Nanobody substitutions against uroporphyrin-III methyltransferase

The target is uroporphyrin-III methyltransferase from Bacteroidota: MSNITLKRIYDHKKPDDTYRILVDRVWPRGLKKSEIFLDEWNREVTPSVKIRKWFDHQESRFKEFTKLYTEELKQKEEELNRLRSIAKTKKVTLLYGAKDPQINHAVILRDVLTKLI

The starting nanobody, numbered sequentially along its chain: EVQLVESGGGVVQPGGSLRLSCAASGFTVDDYIMYWYRQAAGIERELIASISDNGRINYVDSVKGRFTISRDNSENTMYLQMNSLRAEDTGLYYCAALVPPPGRPGVQVGYWGQGTLVTVSS

Predicted starting complex, target first:
Amino acid sequence: MSNITLKRIYDHKKPDDTYRILVDRVWPRGLKKSEIFLDEWNREVTPSVKIRKWFDHQESRFKEFTKLYTEELKQKEEELNRLRSIAKTKKVTLLYGAKDPQINHAVILRDVLTKLI
Amino acid sequence: EVQLVESGGGVVQPGGSLRLSCAASGFTVDDYIMYWYRQAAGIERELIASISDNGRINYVDSVKGRFTISRDNSENTMYLQMNSLRAEDTGLYYCAALVPPPGRPGVQVGYWGQGTLVTVSS
Repeated sequence: MSNITLKRIYDHKKPDDTYRILVDRVWPRGLKKSEIFLDEWNREVTPSVKIRKWFDHQESRFKEFTKLYTEELKQKEEELNRLRSIAKTKKVTLLYGAKDPQINHAVILRDVLTKLI
Repeated sequence: EVQLVESGGGVVQPGGSLRLSCAASGFTVDDYIMYWYRQAAGIERELIASISDNGRINYVDSVKGRFTISRDNSENTMYLQMNSLRAEDTGLYYCAALVPPPGRPGVQVGYWGQGTLVTVSS
């Protein structure tokens, strides 16, 4: 799955040559929908409200958050397989709102989609 | 079934006007973000205008002040009014919408029309 990249949505608003998927549950604050191009907005593969609130962007919780979110994603195999099928034929960009490019749920989602974890 | 059908393209002289229509079925045009794109020969498809589910509109600079996007719920149709047309506006015009597929309410995917041709020539 070398065709999946991560980009922060605030810096990457316009169409590119990729299939662009927003993977945040809630629309990112301060972004106008009319200024953002998406091929898909997928809330089904996002972390539940419960574990997102518990995580609260705390780096010290990221390892446990990874375990919890990965476990939730086991219930979403049909959606994950659909996204994997898209990635076989197209470059995919997972768009996320979080400021930290390493400590966010999109990193975990990419790793699950590419079966690194 | 979600479908989008464009119409209203044609041949027009520079400085002329056209009104494009995007008839939608399978969803209500006010409920979702919709787009107008164009594609000139040999060039990548270009986003030119959008209208969001809360009615906010965006245009690219090259069409600002000349093009107006709107929607009409009674006809379930999005429009693009194109005034002061220029030769560089020639191309295939597409509408698109970001809409949930049946049975997947937590997902929105892009649906596209077939395009309508606009030719601006003297």

All structures and binding changes described here are computed, not measured.

The first design makes S52R in the binder's CDR2, where serine only grazes target Lys33 and Ser34. The result is a predicted gain, and the design becomes the template. Arg52 sits near the like-charged Lys33, which loses its salt bridge to binder Asp53. Changes elsewhere may compensate: binder Tyr35 gains a hydrogen bond to the Lys33 backbone, and two other like-charge pairs separate.

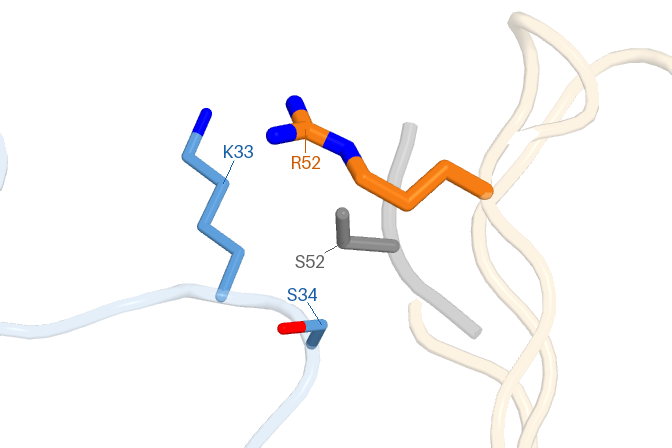
S52R beside target Lys33 and Ser34, with the old side chain gray, the new one orange and target residues blue. These views use one predicted model apiece and draw its polar contacts as dashes; the text follows the consensus of the predictions, so the two can differ.

I33L/R52H/A96N changes binder Ile33, which rests on target Lys33 and Ser34, Arg52, near that lysine, and Ala96, against target Phe37. The design comes out behind in the prediction. Leu33 and His52 both touch the lysine, but Asn96 has no lasting contact, and binder Tyr35 loses its hydrogen bond to the target's Ile36 backbone. No one substitution can be blamed.

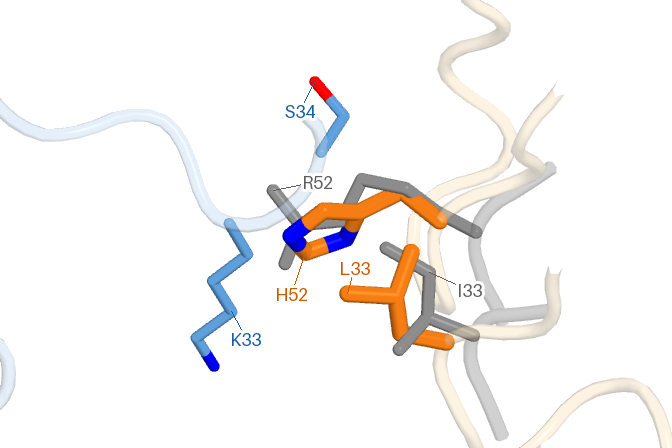
I33L and R52H with target Lys33 and Ser34.

S50Q replaces a binder serine that touches target Ser34 and hydrogen-bonds to its backbone. A large predicted loss follows. Gln50 hardly meets the target, and binder Tyr35 loses both its hydrogen bonds to the target backbone, suggesting that the longer side chain disturbs a close fit.

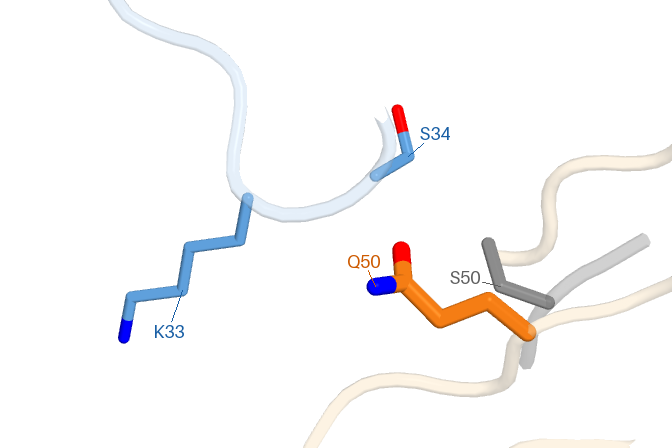
S50Q with target Lys33 and Ser34.

In CDR3, P105R/V109R/G110H alters Pro105, which skims target Glu44, Val109, which lies against target Glu40, and Gly110, whose backbone bonds to that of target Asp39. The combination is predicted to destabilize the complex greatly. His110 adds contacts, but Arg109 gives up Glu40 and approaches target Arg82. Charge repulsion and lost packing may both contribute.

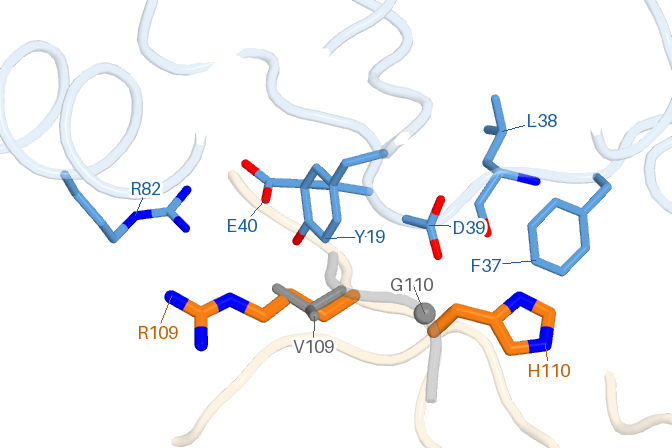
G110H and V109R with target Tyr19, Phe37, Leu38, Asp39, Glu40 and Arg82.

S50F puts an aromatic ring in place of the serine bonded to target Ser34. It is predicted to weaken binding sharply. Phe50 touches Ser34 but has no hydroxyl to offer, and binder Tyr35 again loses both hydrogen bonds, probably through crowding.

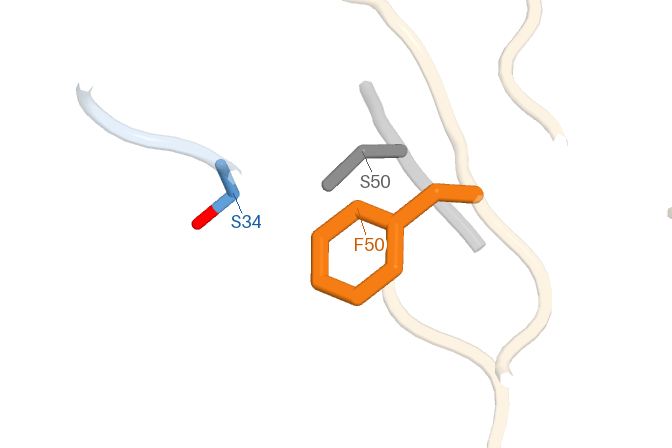
S50F with target Ser34.

G106T adds a side chain to a CDR3 glycine paired backbone to backbone with target Arg43. The substitution is predicted to be harmless, and the template stays. Thr106 keeps that bond and adds one to target Glu44, but binder Val107 loses contact with the glutamate, so the changes may cancel.

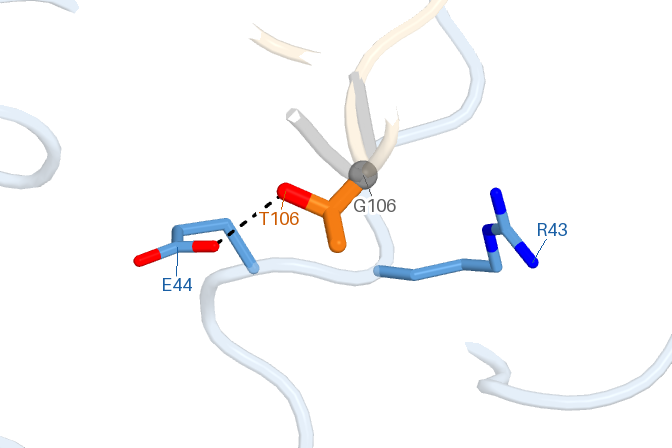
G106T with target Arg43 and Glu44.

A96M enlarges the binder alanine that rests on target Phe37. This is predicted to be harmful. Met96 leaves Phe37 and only brushes target Leu38, while binder Tyr35 loses its bond to target Ile36, as in the Asn96 design. The space seems best suited to a small residue.

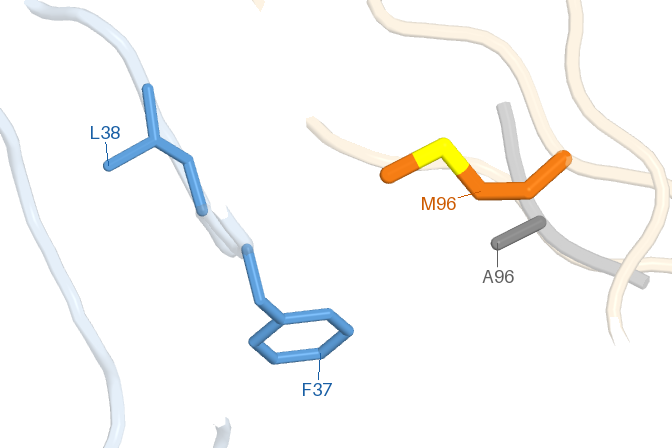
A96M with target Phe37 and Leu38.

R52A/R104K/G110L changes binder Arg52, near target Lys33; Arg104, which forms a salt bridge with target Glu79 and lies against target Arg82; and Gly110, bonded to the target's Asp39 backbone. It comes out ahead in the prediction and becomes the template. Ala52 fits against target Lys33 and Ser34, and binder Asp53 recovers its salt bridge. Lys104 still pairs with Glu79, while Leu110 keeps the backbone bond and adds packing against target Phe37 and Asp39. Less repulsion at Lys33 and more nonpolar contact are plausible causes, but their shares cannot be separated.

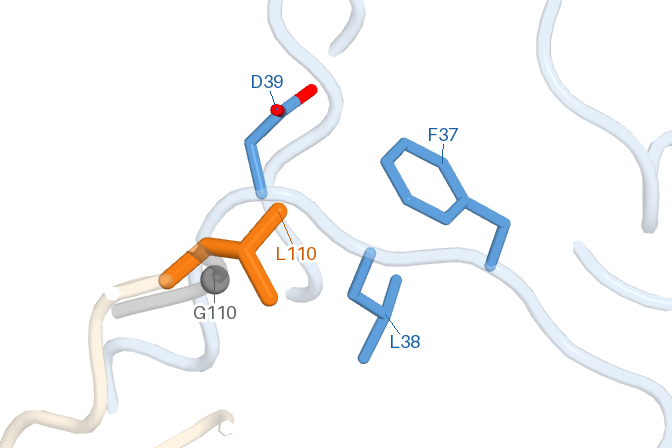
G110L with target Phe37, Leu38 and Asp39.

R56G removes a CDR2 arginine lying against target Lys32. The substitution is predicted to strengthen binding and is carried into the template. Gly56 scarcely reaches target Ser34, so the benefit probably comes from removing a positive charge beside the lysine. Binder Tyr35 also gains a hydrogen bond to the target's Leu38 backbone.

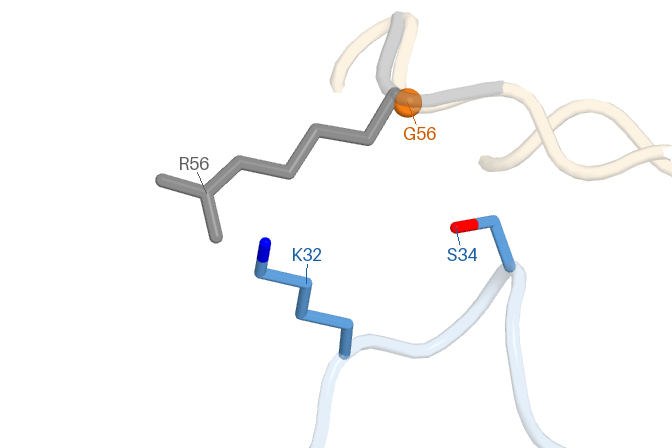
R56G with target Lys32 and Ser34.

K104S/V107T/L110N replaces the binder's Lys104, paired with target Glu79, Val107, across target Glu40, Asn42 and Glu44, and Leu110, against target Phe37 and Asp39. The predicted loss is large. Thr107 and Asn110 make new hydrogen bonds, but Ser104 has no stable partner and Asn110 leaves Phe37. The added bonds apparently do not repay the lost salt bridge and nonpolar packing.

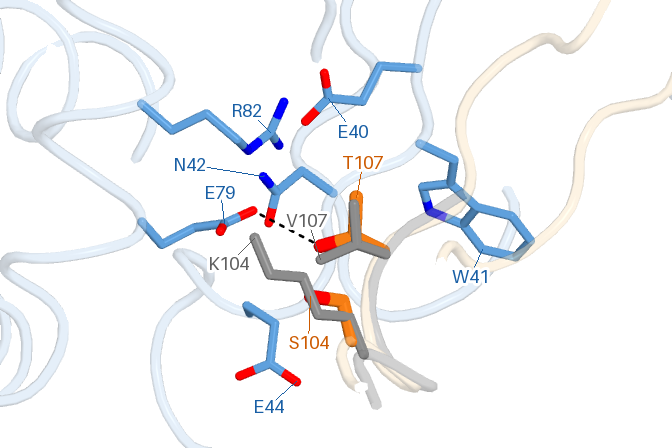
V107T and K104S with target Glu40, Asn42, Glu44, Glu79 and Arg82.

G106Q returns to the glycine bonded to the target's Arg43 backbone. Predicted binding is about the same, and glycine is retained. Gln106 lies against target Arg43 and Glu44 and bonds to both backbones, though its Glu44 contact may merely replace the one binder Val107 loses.

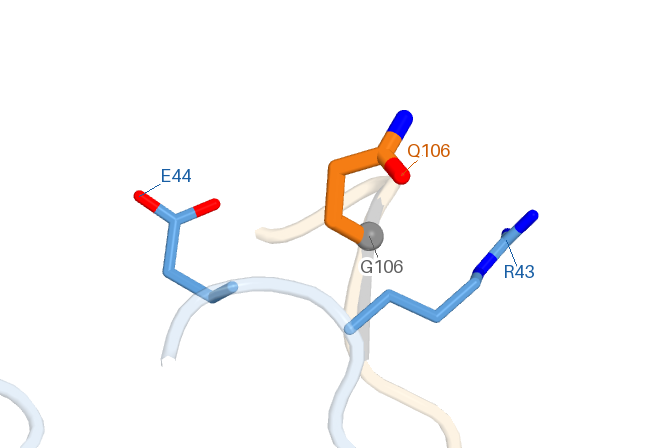
G106Q with target Arg43 and Glu44.

V107L lengthens the binder side chain spanning target Glu40, Asn42 and Glu44. The design comes out level in the prediction and is not adopted. Leu107 keeps the first two partners and trades the third for target Arg82, apparently an even exchange.

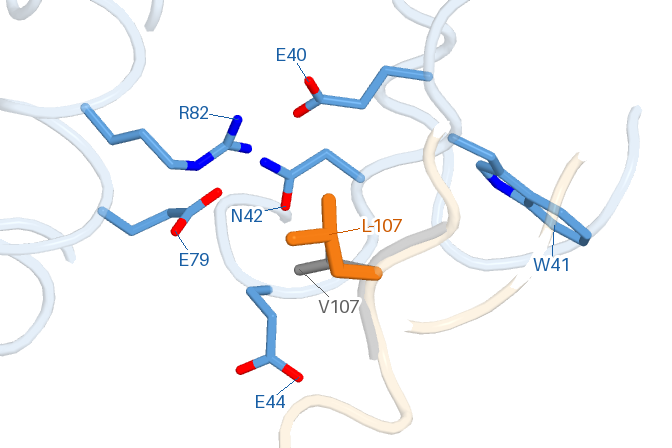
V107L with target Glu40, Asn42, Glu44 and Arg82.

G106Y places a ring on the glycine paired with target Arg43. The predicted effect is neutral, leaving the template unchanged. Tyr106 makes the same contacts as glutamine, again at the expense of binder Val107. Such tolerance suggests that this position works mainly through its backbone.

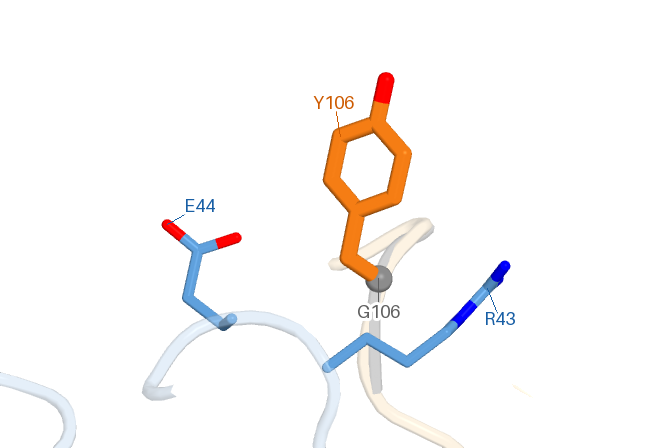
G106Y with target Arg43 and Glu44.

Y35A truncates the CDR1 tyrosine that rests on target Phe37 and hydrogen-bonds to the backbone of target Ile36 and Leu38. The design falls far behind in the prediction. Its placement on the target is too uncertain for contacts to be read, which is consistent with the tyrosine serving as an anchor.

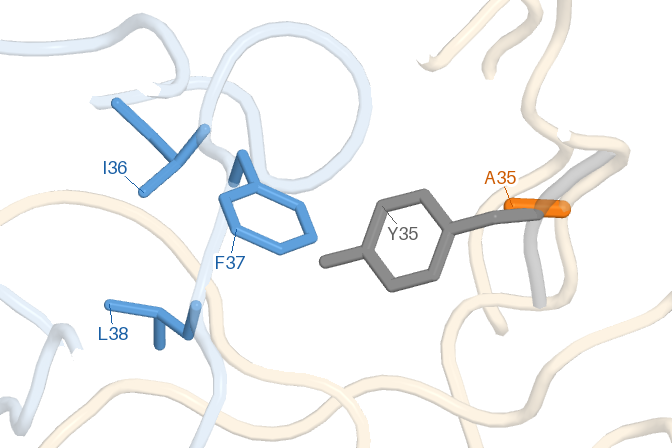
Y35A laid onto the template's pose, with target Ile36, Phe37 and Leu38.

G56R/V107T/Q108R changes binder Gly56, just touching target Ser34, Val107, on target Glu40, Asn42 and Glu44, and Gln108, which lies against target Trp41 and pairs with its backbone. Together they are predicted to weaken binding greatly. Thr107 bonds to Asn42 but leaves Glu44. Arg56 returns beside target Lys32, and Arg108, while keeping Trp41, sits near target Lys33 and Arg43. Repulsion is a likely cause, in keeping with the R56G result.

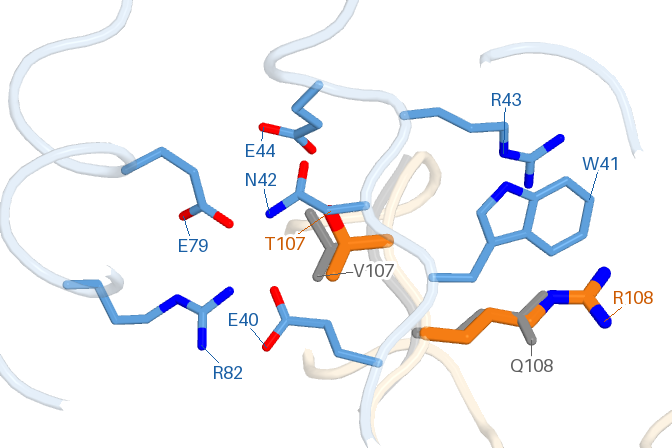
V107T and Q108R with target Glu40, Trp41, Asn42, Arg43 and Glu44.

S50R exchanges the serine bonded to the target's Ser34 backbone for arginine. It is predicted to destabilize the complex. Arg50 bonds to the backbones of target Ser34 and Glu35, but binder Tyr35 loses its bond to target Leu38. Bulk again seems to unsettle the tyrosine, while the retained Ser34 bond may explain why the loss is milder than with glutamine or phenylalanine.

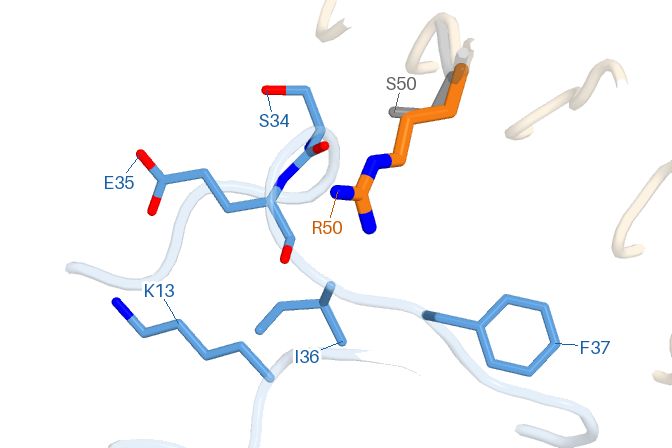
S50R with target Lys13, Ser34, Glu35, Ile36 and Phe37.

Y35S keeps a hydroxyl but removes the ring of the tyrosine that engages target Ile36, Phe37 and Leu38. The outcome is a large predicted loss. Ser35 makes no persistent contact, and the binder shifts on the target. The ring probably both supplies packing and holds the hydroxyl within reach of the target backbone.

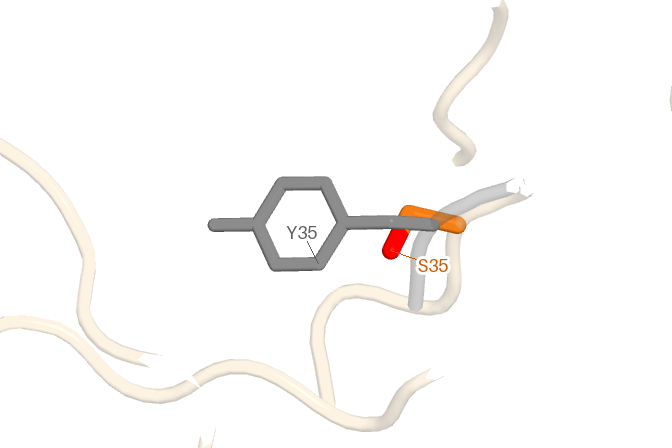
Y35S, with the template binder laid onto the new pose and no target residue near enough to be drawn.

The best design carries S52A/R56G/R104K/G110L and comes out far ahead of the start, with a confidently predicted interface: EVQLVESGGGVVQPGGSLRLSCAASGFTVDDYIMYWYRQAAGIERELIASIADNGGINYVDSVKGRFTISRDNSENTMYLQMNSLRAEDTGLYYCAALVPPPGKPGVQVLYWGQGTLVTVSS

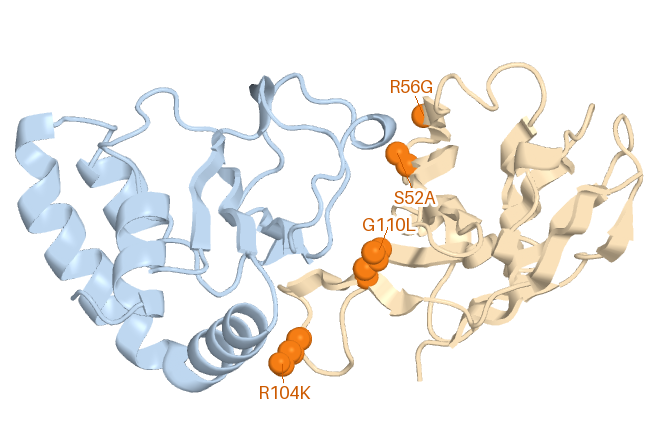
The final complex, with the target pale blue, the binder pale orange and side chains that differ from the start as orange spheres.

Against this target, the predictions favor a binder with Tyr35 anchored on the loop around target Phe37, supported by small residues, Ser50 and Ala96, where bulk is best avoided. They favor a CDR3 that pairs with the backbone of target Asp39, Trp41 and Arg43. Binder position 106 accepts varied side chains, and 107 takes valine or leucine. A positive residue at 104 facing target Glu79, a small one at 52, and nonpolar ones at 109 and 110 also appear suitable, although that evidence comes from combined substitutions. Near target Lys32 and Lys33, the best design keeps binder Asp53 and has no charge at 52 or 56. Arginine can be accommodated at 52, but the predictions disfavor it at 56, and possibly at 108 and 109, where it also meets the target's positive charges.